Interviewer: The target is an SDR family NAD(P)-dependent oxidoreductase from Vibrio, possibly one domain of it, and the binder is an 82-residue minibinder. Both the structures and the changes in binding discussed here are a computer model's predictions, not laboratory measurements.

Target sequence: MIINNSTILLTGATGGIGQAIAQELAKRGASLILVGRNEESLQTLQRELSNPERHNLVVADITSSEGLTAIKDRARQHQKVDALINNAGSNDFSLLSHKRPTQVADDIQLNLVAPMLLCQSALTWLKQPGVILNVGSTFGSIGYPGYTSYCAAKAGLHRFTESLDRELFATGI

Starting binder sequence: MDIAEFIEMLMTKGSKEFRKVQDKVLAKEFPKEVQKEIKKLERMADDLDDDDDEDKRRAIKWVIKHFKKLRKKLKKLVKKLD

A model of the two together, with the target as the first chain:
Amino acid sequence: MIINNSTILLTGATGGIGQAIAQELAKRGASLILVGRNEESLQTLQRELSNPERHNLVVADITSSEGLTAIKDRARQHQKVDALINNAGSNDFSLLSHKRPTQVADDIQLNLVAPMLLCQSALTWLKQPGVILNVGSTFGSIGYPGYTSYCAAKAGLHRFTESLDRELFATGI
Amino acid sequence: MDIAEFIEMLMTKGSKEFRKVQDKVLAKEFPKEVQKEIKKLERMADDLDDDDDEDKRRAIKWVIKHFKKLRKKLKKLVKKLD
Repeated sequence: MIINNSTILLTGATGGIGQAIAQELAKRGASLILVGRNEESLQTLQRELSNPERHNLVVADITSSEGLTAIKDRARQHQKVDALINNAGSNDFSLLSHKRPTQVADDIQLNLVAPMLLCQSALTWLKQPGVILNVGSTFGSIGYPGYTSYCAAKAGLHRFTESLDRELFATGI
Repeated sequence: MDIAEFIEMLMTKGSKEFRKVQDKVLAKEFPKEVQKEIKKLERMADDLDDDDDEDKRRAIKWVIKHFKKLRKKLKKLVKKLD
């Protein structure tokens, strides 16, 4: 895939890594669909990117069915989305004994389940051939105390992506 | 050392252009993100009372020590990429 004149959907666009990815892709001539929860932060990022008029915003929570639907609908309106970049995620240090069960589940939902469901959705709207990029982490390769459920989610995402890549090799995405 | 272990763009298809984006993001931003996490952990450790969970204090110190080593290794690798 060539980045120049491509359309790329990016989640977690306003985070530090997300902004850096967006800036580099825009410099290389991509049109971006920027997904995040805060409209003002997305607008600020858009104004700072190369060719700001080429980029579109989706204000969405990727952990909700409404958010996933909004992303799907926007991607289909473009008719040509060449790549998905799953970058959304977050975590804070907390020993497992100090986490509420809801915090454990939320770590998995945001960092693993949401990107998996977005990949599944993208099978219906990515251009063929298309690219799926799931942003990994050292937390997915090494277990750190205080990051138990986050490390599990990122390790799961690494394995999911490997499995999906082999599955799609036979089908052309 | 394998730079891919620090942050990896996992792709369903290989792309030389996306690998160049990955390398630039690693060079510029990943050391900054590690440093931000170190600072958060240092503030968390400074906020612990003497009676707080000693296991939490020990875990925080362990992570800070390892993140500092990680950042130092990343900076050396970034210099070699130049």

The first candidate carries Met11→Gly and Lys13→Gly in the binder's first loop, plus Glu54→Lys at the start of its second helix. How does it compare with the starting design, its parent?

Designer: Computed binding is essentially level, so the parent stays. Binder Met11 packs against target Leu133, while Gly11 has only loose contact with Asp165. Lys13 is loosely placed to begin with, and residue 54 has no steady target contact as either glutamate or lysine. Thr12 also loses its packing on Ile132. The contacts given up seem to matter little to the total.

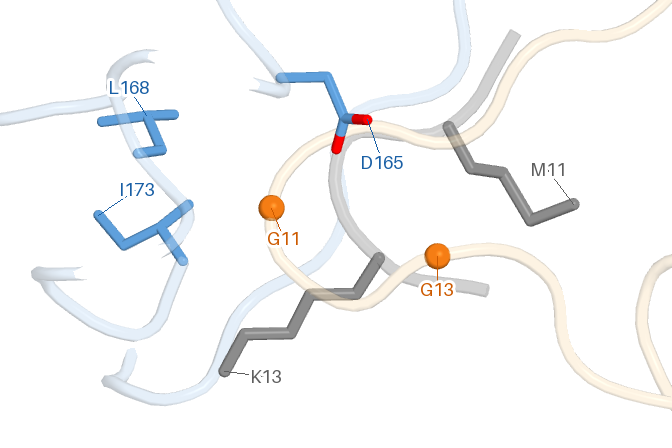
Binder replacements Met11→Gly and Lys13→Gly near target Asp165, Leu168 and Ile173, with the old side chains in gray, the new ones in orange and the target's residues in blue. Throughout, dashed lines are the polar contacts of just the one model drawn; the description keeps to bonds found in a majority of the models.

Interviewer: Next, on the same parent, come Thr12→Tyr and Lys13→Arg, neighbors in that loop. What happens?

Designer: This pair is predicted to impair binding, and the parent is kept. Thr12 starts out well connected: its backbone and its side chain each hydrogen-bond to the backbone of target Ile132, and it packs on Ile132, Leu164, Asp165 and Leu168. Tyr12 keeps only a loose contact with Ile132, and Arg13 sits loosely by Val131. Nearby, Phe6 and Glu8 lose backbone hydrogen bonds to Thr138 and Gly136. Tyrosine is much larger than threonine, so a poor fit is a reasonable inference, though the two replacements aren't separated.

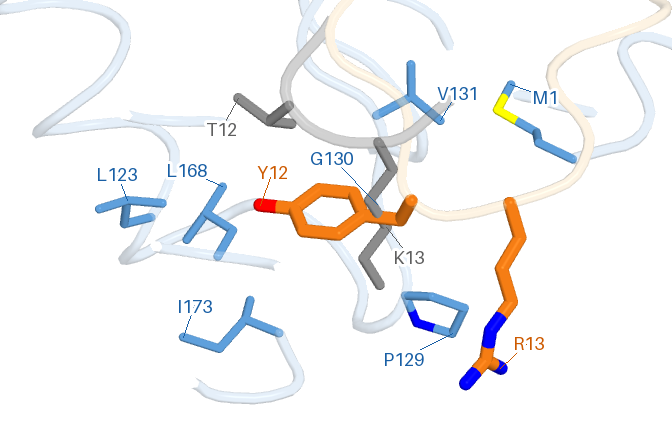
Binder replacements Thr12→Tyr and Lys13→Arg beside target Met1, Leu123, Pro129, Gly130, Val131, Leu168 and Ile173.

Interviewer: Then there is Met9→Phe in the loop, together with Gln22→Met in the first helix. Where does that lead?

Designer: Predicted affinity increases, and this candidate becomes the new parent. Gln22 has no steady contact, whereas Met22 packs on target Ile21, Leu25 and Leu133. A nonpolar side chain probably suits that greasy patch better than a polar one. At position 9 the contacts thin out: methionine packs on Ile21 and Leu133, while phenylalanine only brushes Leu133 and Asn134. Three backbone hydrogen bonds, from Phe6, Glu8 and Leu10, also disappear, so the gain comes despite real losses. The pair was made together, and neither replacement can claim the credit.

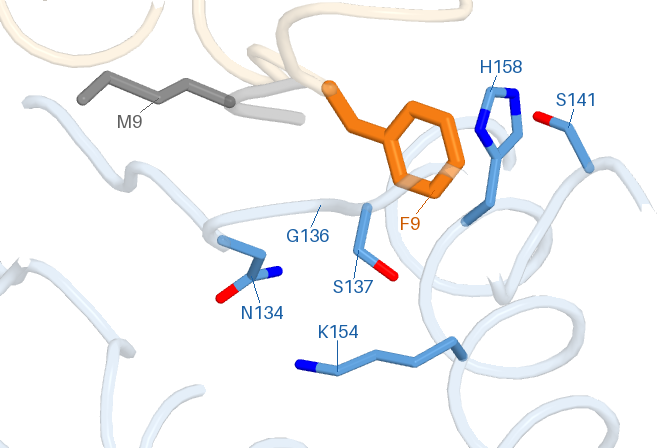
Binder replacement Met9→Phe near target Asn134, Gly136, Ser137, Ser141, Lys154 and His158.

Interviewer: Working from that parent, the next candidate has Phe9→Ile in the loop and Ala59→Asp in the second helix. Does it move things?

Designer: No, computed binding stays where it was, and the parent stands. Ile9 packs on target Leu133, which Phe9 only brushes. Asp59 packs on Pro145 where Ala59 packed on Phe93. One contact is exchanged for another at 59, which may be why the balance holds.

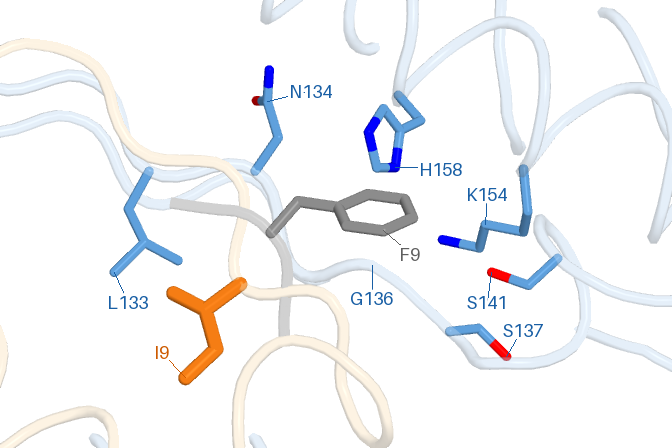
Binder replacement Phe9→Ile near target Leu133, Asn134, Gly136, Ser137, Ser141, Lys154 and His158.

Interviewer: What about two neighboring glycines in the loop, Met11→Gly and Thr12→Gly?

Designer: Again there is no real change, and the parent is retained. In this parent Met11 packs on target Ile132, Leu164 and Asp165, and Gly11 is left with loose contacts to Gly130 and Asp165. Thr12 no longer has the hydrogen bonds it had in the starting design and merely grazes Gly130 and Val131, so Gly12 has little to lose. Why the loss of packing at 11 costs nothing isn't clear from the contacts.

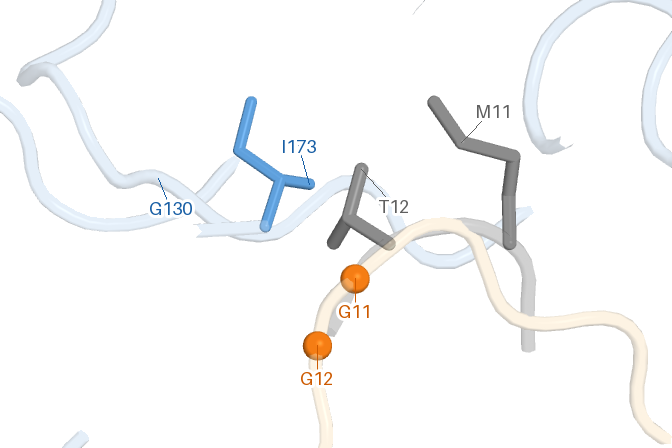
Binder replacements Met11→Gly and Thr12→Gly beside target Gly130 and Ile173.

Interviewer: Now three together: Met22→Trp in the first helix, with Trp62→Met and Phe67→Met in the second.

Designer: Computed binding goes down sharply, and the parent is kept. Met22 packs on target Ile21, Leu25 and Leu133; Trp22 has no steady contact at all. Met62 holds on to Pro145 but loses Tyr144, and Met67 has only a loose touch on Phe139 where Phe67 packed on both Phe139 and Tyr144. Tryptophan is probably too bulky for the place methionine fills, and two aromatic side chains are lost as well. How the damage divides among the three is unknown.

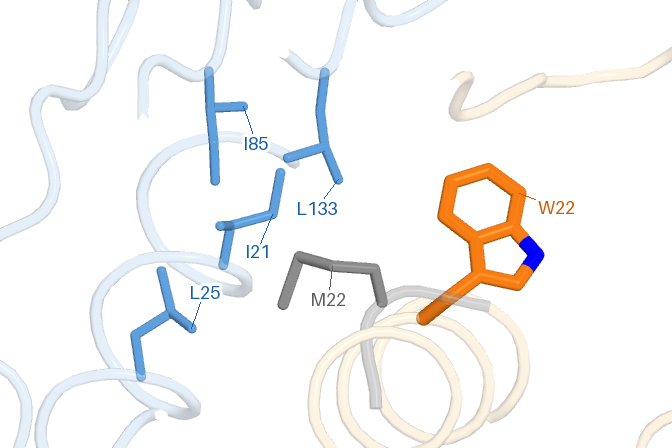
Binder replacement Met22→Trp near target Ile21, Leu25, Ile85 and Leu133.

Interviewer: Back at the start of the loop, Glu5→Gln and Phe6→His. What does the model say?

Designer: It sees hardly any difference, so the parent remains. Glu5 only grazes target Ser141, and Gln5 has no steady contact. Residue 6 lies loosely against Thr138 as phenylalanine or histidine. Neither side chain had much of a hold to lose, which fits the flat result.

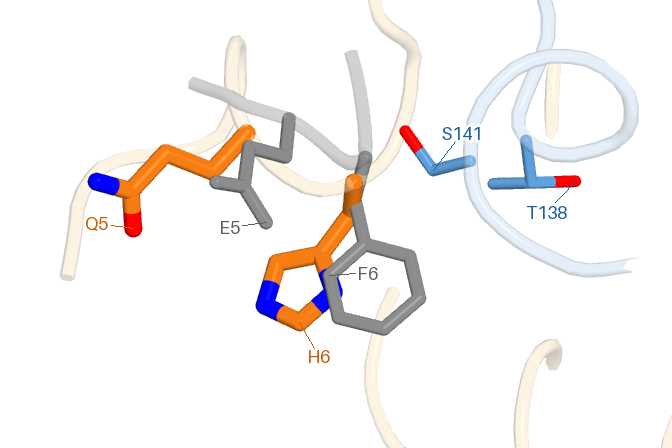
Binder replacements Glu5→Gln and Phe6→His near target Thr138 and Ser141.

Interviewer: The next candidate combines Glu37→Tyr in the first helix with Lys56→Arg and Trp62→Met in the second. Is it any stronger?

Designer: It is weaker by prediction, and the parent holds its place. Glu37 hydrogen-bonds to target Tyr147 and packs on it; Tyr37 bonds to Asn91 and packs on Phe139 instead. Arg56 trades Phe93 for Leu95, and Met62 again keeps Pro145 but not Tyr144. Binder His66 gains a hydrogen bond to Tyr144, which evidently doesn't make up the difference. The reduced aromatic contact at 62 may contribute, but no single replacement is isolated.

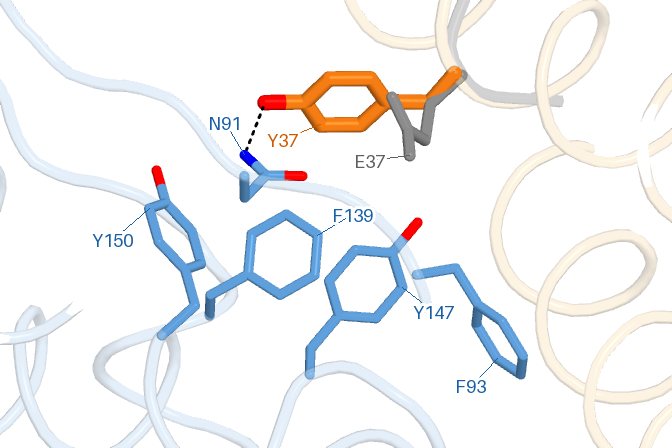
Binder replacement Glu37→Tyr near target Asn91, Phe93, Phe139, Tyr147 and Tyr150.

Interviewer: And Thr12→Val in the loop, Ser15→Tyr where the first helix begins, and Asp55→Met in the second helix?

Designer: The trio is predicted to impair binding, so it isn't carried forward. Val12 has loose contacts with target Gly130, Ile132 and Ile173, no firmer than threonine's. Tyr15, like Ser15, only brushes Met1. Met55 does pack on Leu95, which Asp55 merely grazed, and a few neighbors gain contacts too. On contacts alone this candidate looks no poorer, so they don't explain the drop.

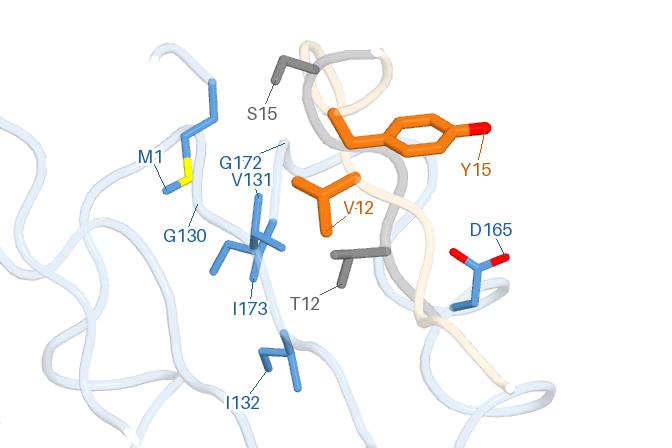
Binder replacements Thr12→Val and Ser15→Tyr near target Met1, Gly130, Val131, Ile132, Asp165, Gly172 and Ile173.

Interviewer: Another three: Glu8→His and Leu10→Ala in the loop, and Glu29→Gln in the first helix.

Designer: Predicted affinity increases, and this candidate becomes the parent. Glu8 only skims target Leu133 and Gly136. His8 packs on Gly136, His158 and Thr161, hydrogen-bonds to His158, and has a backbone hydrogen bond with Asn134. Leu10 packs on Leu133; Ala10 instead packs on Ile132 and Leu164 and forms a backbone hydrogen bond with Ile132. Gln29 packs on Gly16 and Ile17 as well as Ala20, the only one of these that Glu29 reached. Losing a charge beside those nonpolar residues plausibly helps, but the three replacements share the credit.

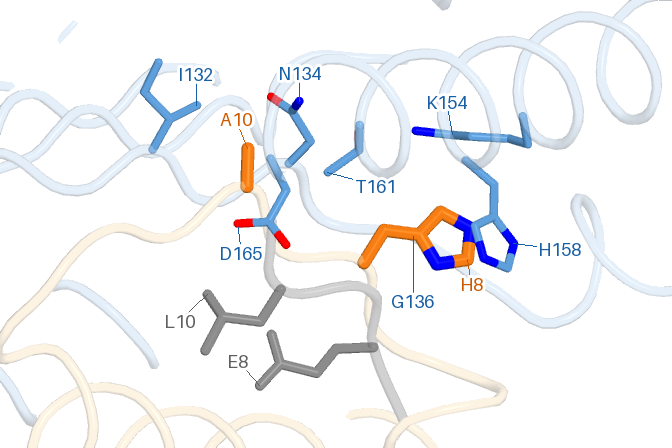
Binder replacements Glu8→His and Leu10→Ala near target Ile132, Asn134, Gly136, Lys154, His158, Thr161 and Asp165.

Interviewer: On this newer parent, take Lys13→Gly in the loop, Leu26→Ile in the first helix and Lys56→Glu in the second. How do they fare?

Designer: They leave computed binding about even, and the parent stays. Ile26 keeps leucine's packing on target Ile21 and adds Val135. Glu56 leaves Phe93 but packs on Leu95 and His98 and hydrogen-bonds to His98. Residue 13 is loose either way. Against those gains, His8 and Ala10 lose their backbone hydrogen bonds to Asn134 and Ile132, which could offset them.

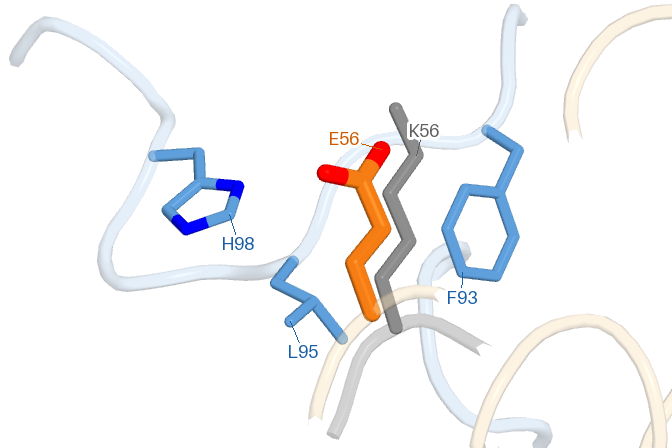
Binder replacement Lys56→Glu near target Phe93, Leu95 and His98.

Interviewer: Phe6→Tyr and Met11→Gly, both in the loop?

Designer: No meaningful shift is predicted, and the parent is unchanged. Tyr6 keeps phenylalanine's packing on target Thr138, adds Ser137, and has a backbone hydrogen bond with Gly136. Gly11 retains the hydrogen bond from its backbone to Asp165, since that bond never depended on methionine's side chain. Meanwhile Thr12 loses its side-chain hydrogen bond to the backbone of Gly130 and its packing on Ile173, so gains and losses may cancel.

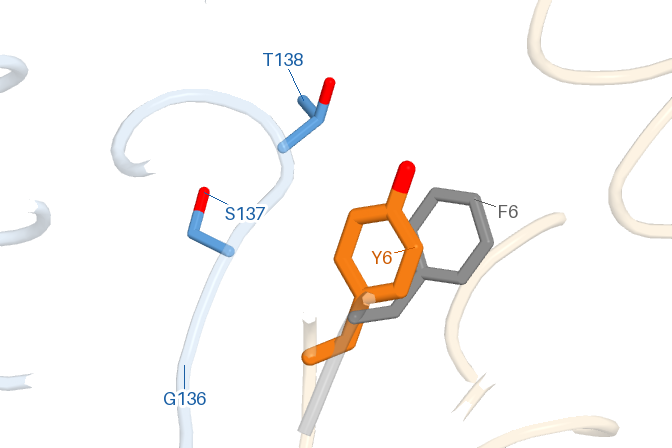
Binder replacement Phe6→Tyr near target Gly136, Ser137 and Thr138.

Interviewer: Then Gly14→Ile at the end of the loop, with Val25→Tyr in the first helix.

Designer: Computed binding drops by a wide margin, and the parent is kept. Gly14 has a backbone hydrogen bond with target Met1; Ile14 is left with only a loose contact there. Tyr25 gains a side-chain hydrogen bond to the backbone of Ala20 but loses valine's packing on Ile21. Both replacements add bulk at close contact points, a likely source of trouble, though which one does more harm can't be told.

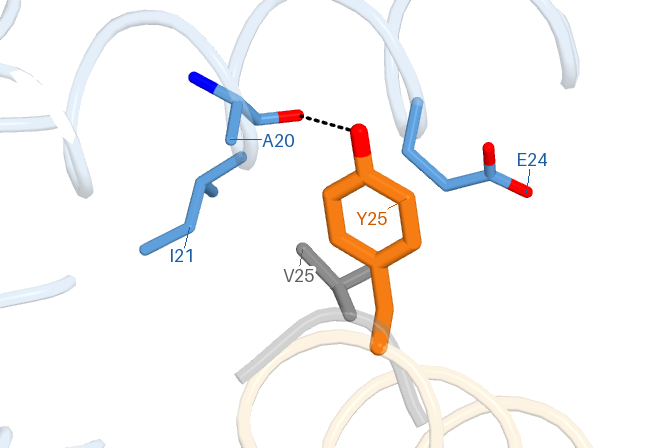
Binder replacement Val25→Tyr near target Ala20, Ile21 and Glu24.

Interviewer: In the second helix, Lys56→Val and Ala59→Met make it more hydrophobic. Any effect?

Designer: Almost none by prediction, so the parent stands. Val56 gives up Lys56's packing on target Phe93 for loose contacts with Leu95 and His98. Met59 leaves Phe93 as well, packing on Leu95 and Pro145. The loop also trades contacts, with His8 and Ala10 losing backbone hydrogen bonds while Phe6 gains one with Thr138. Extra greasy surface here seems to bring no net benefit.

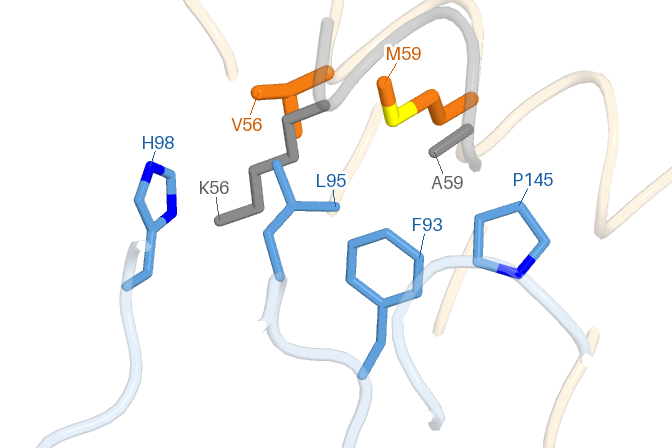
Binder replacements Lys56→Val and Ala59→Met near target Phe93, Leu95, His98 and Pro145.

Interviewer: What of Met11→Gly in the loop with Met44→Arg near the end of the first helix?

Designer: The model rates it level with the parent, which is retained. Arg44 still packs on target Phe93 and adds a salt bridge with Asp92, a natural match of opposite charges, plus a hydrogen bond to the backbone of Phe93. Gly11 keeps its backbone bond to Asp165. Thr12, however, loses its hydrogen bond to Gly130 and its packing on Ile173, which may cancel what arginine adds.

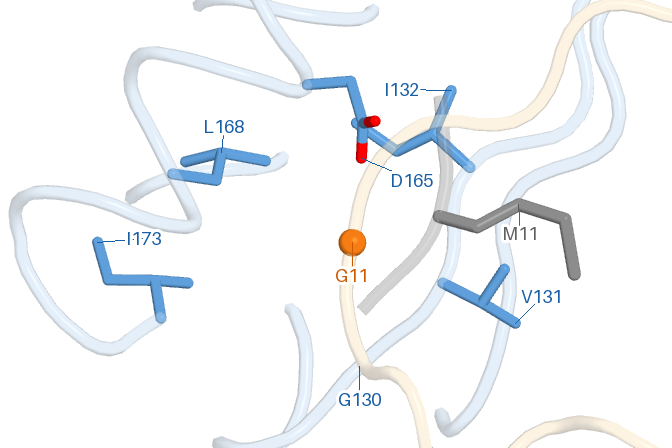
Binder replacement Met11→Gly near target Gly130, Val131, Ile132, Asp165, Leu168 and Ile173.

Interviewer: And three loop replacements at once, Phe6→Tyr, Ile7→Leu and Met11→Gly?

Designer: Predicted affinity is practically unchanged, and the parent stays. Tyr6 again packs on target Ser137 and Thr138 with a backbone hydrogen bond to Gly136. Leu7 packs on Leu133, whereas Ile7 only brushed Gly136. Gly11 keeps the bond to Asp165, but Thr12 once more loses the one to Gly130. The added contacts don't translate into a computed gain.

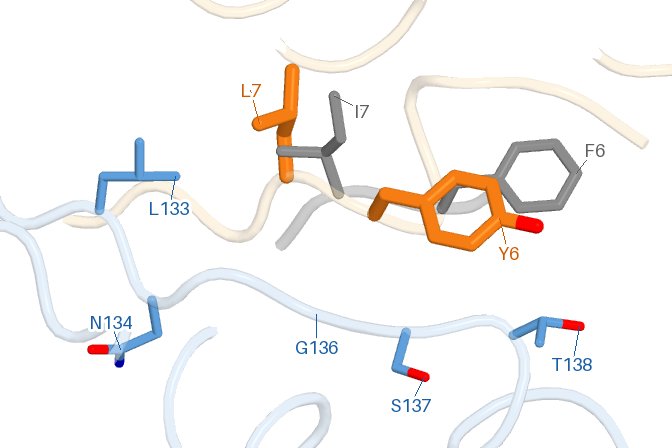
Binder replacements Phe6→Tyr and Ile7→Leu near target Leu133, Asn134, Gly136, Ser137 and Thr138.

Interviewer: Next, Lys13→Gly in the loop, Glu37→Lys in the first helix and Lys56→Glu in the second.

Designer: The result is a draw, and the parent is not displaced. Lys37 swaps the contacts with target Tyr147 for hydrogen bonds to Asn91, side chain and backbone, and packing on Phe139. Glu56 keeps Phe93 and adds Leu95 and His98. On the other side, Phe18 loses Ile85, Ala59 loses Phe93 and Thr12 loses its bond to Gly130. Polar contacts at 37 appear to be interchangeable here.

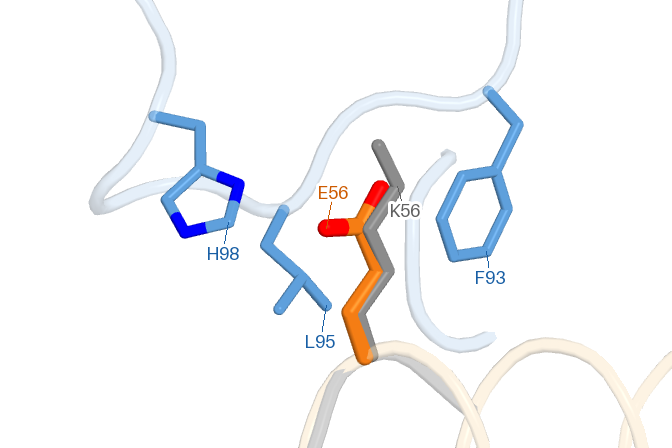
Binder replacement Lys56→Glu near target Phe93, Leu95 and His98.

Interviewer: So which candidate ends up as the best overall?

Designer: The one carrying Glu8→His, Met9→Phe, Leu10→Ala, Gln22→Met and Glu29→Gln. Its computed binding is far above the starting design's, and the model is confident of its interface.

Final binder sequence: MDIAEFIHFAMTKGSKEFRKVMDKVLAKQFPKEVQKEIKKLERMADDLDDDDDEDKRRAIKWVIKHFKKLRKKLKKLVKKLD

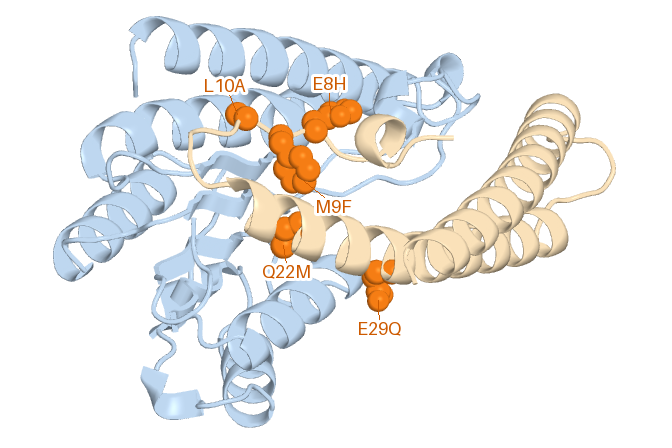
The whole final complex, with the target in pale blue, the binder in pale orange and the side chains that differ from the start shown as orange spheres.

Interviewer: What, then, does this target want from a binder?

Designer: The predictions favor a nonpolar face on the first helix. Phe18, Met22 and Val25 cover target residues such as Ile3, Ala20, Ile21, Leu25 and Leu133. Medium-sized side chains look best at 22 and 25: the candidates with Trp22 and Tyr25 both fell far, albeit alongside other replacements. At 29, uncharged glutamine belongs to a winning set.

In the loop, His8 and Ala10 sit well against His158, Thr161, Ile132 and Leu164, again as part of that set. Keeping Gly14 is prudent, since its only replacement came with a large drop. Thr12 is also safer left alone: tyrosine and valine appeared in weaker candidates, though glycine once made no difference. Position 11 accepts glycine every time, and position 6 accepts histidine or tyrosine.

On the second helix, Trp62 and Phe67 supply aromatic packing against Phe139, Tyr144 and Pro145. Methionine at either place appeared only in weaker candidates, never alone, so avoiding it is a caution and not a proven rule. Positions 56 and 59 are more forgiving, and new contacts there brought no predicted gain. That is the broader lesson: an added contact helps only if the rest of the interface keeps its hold.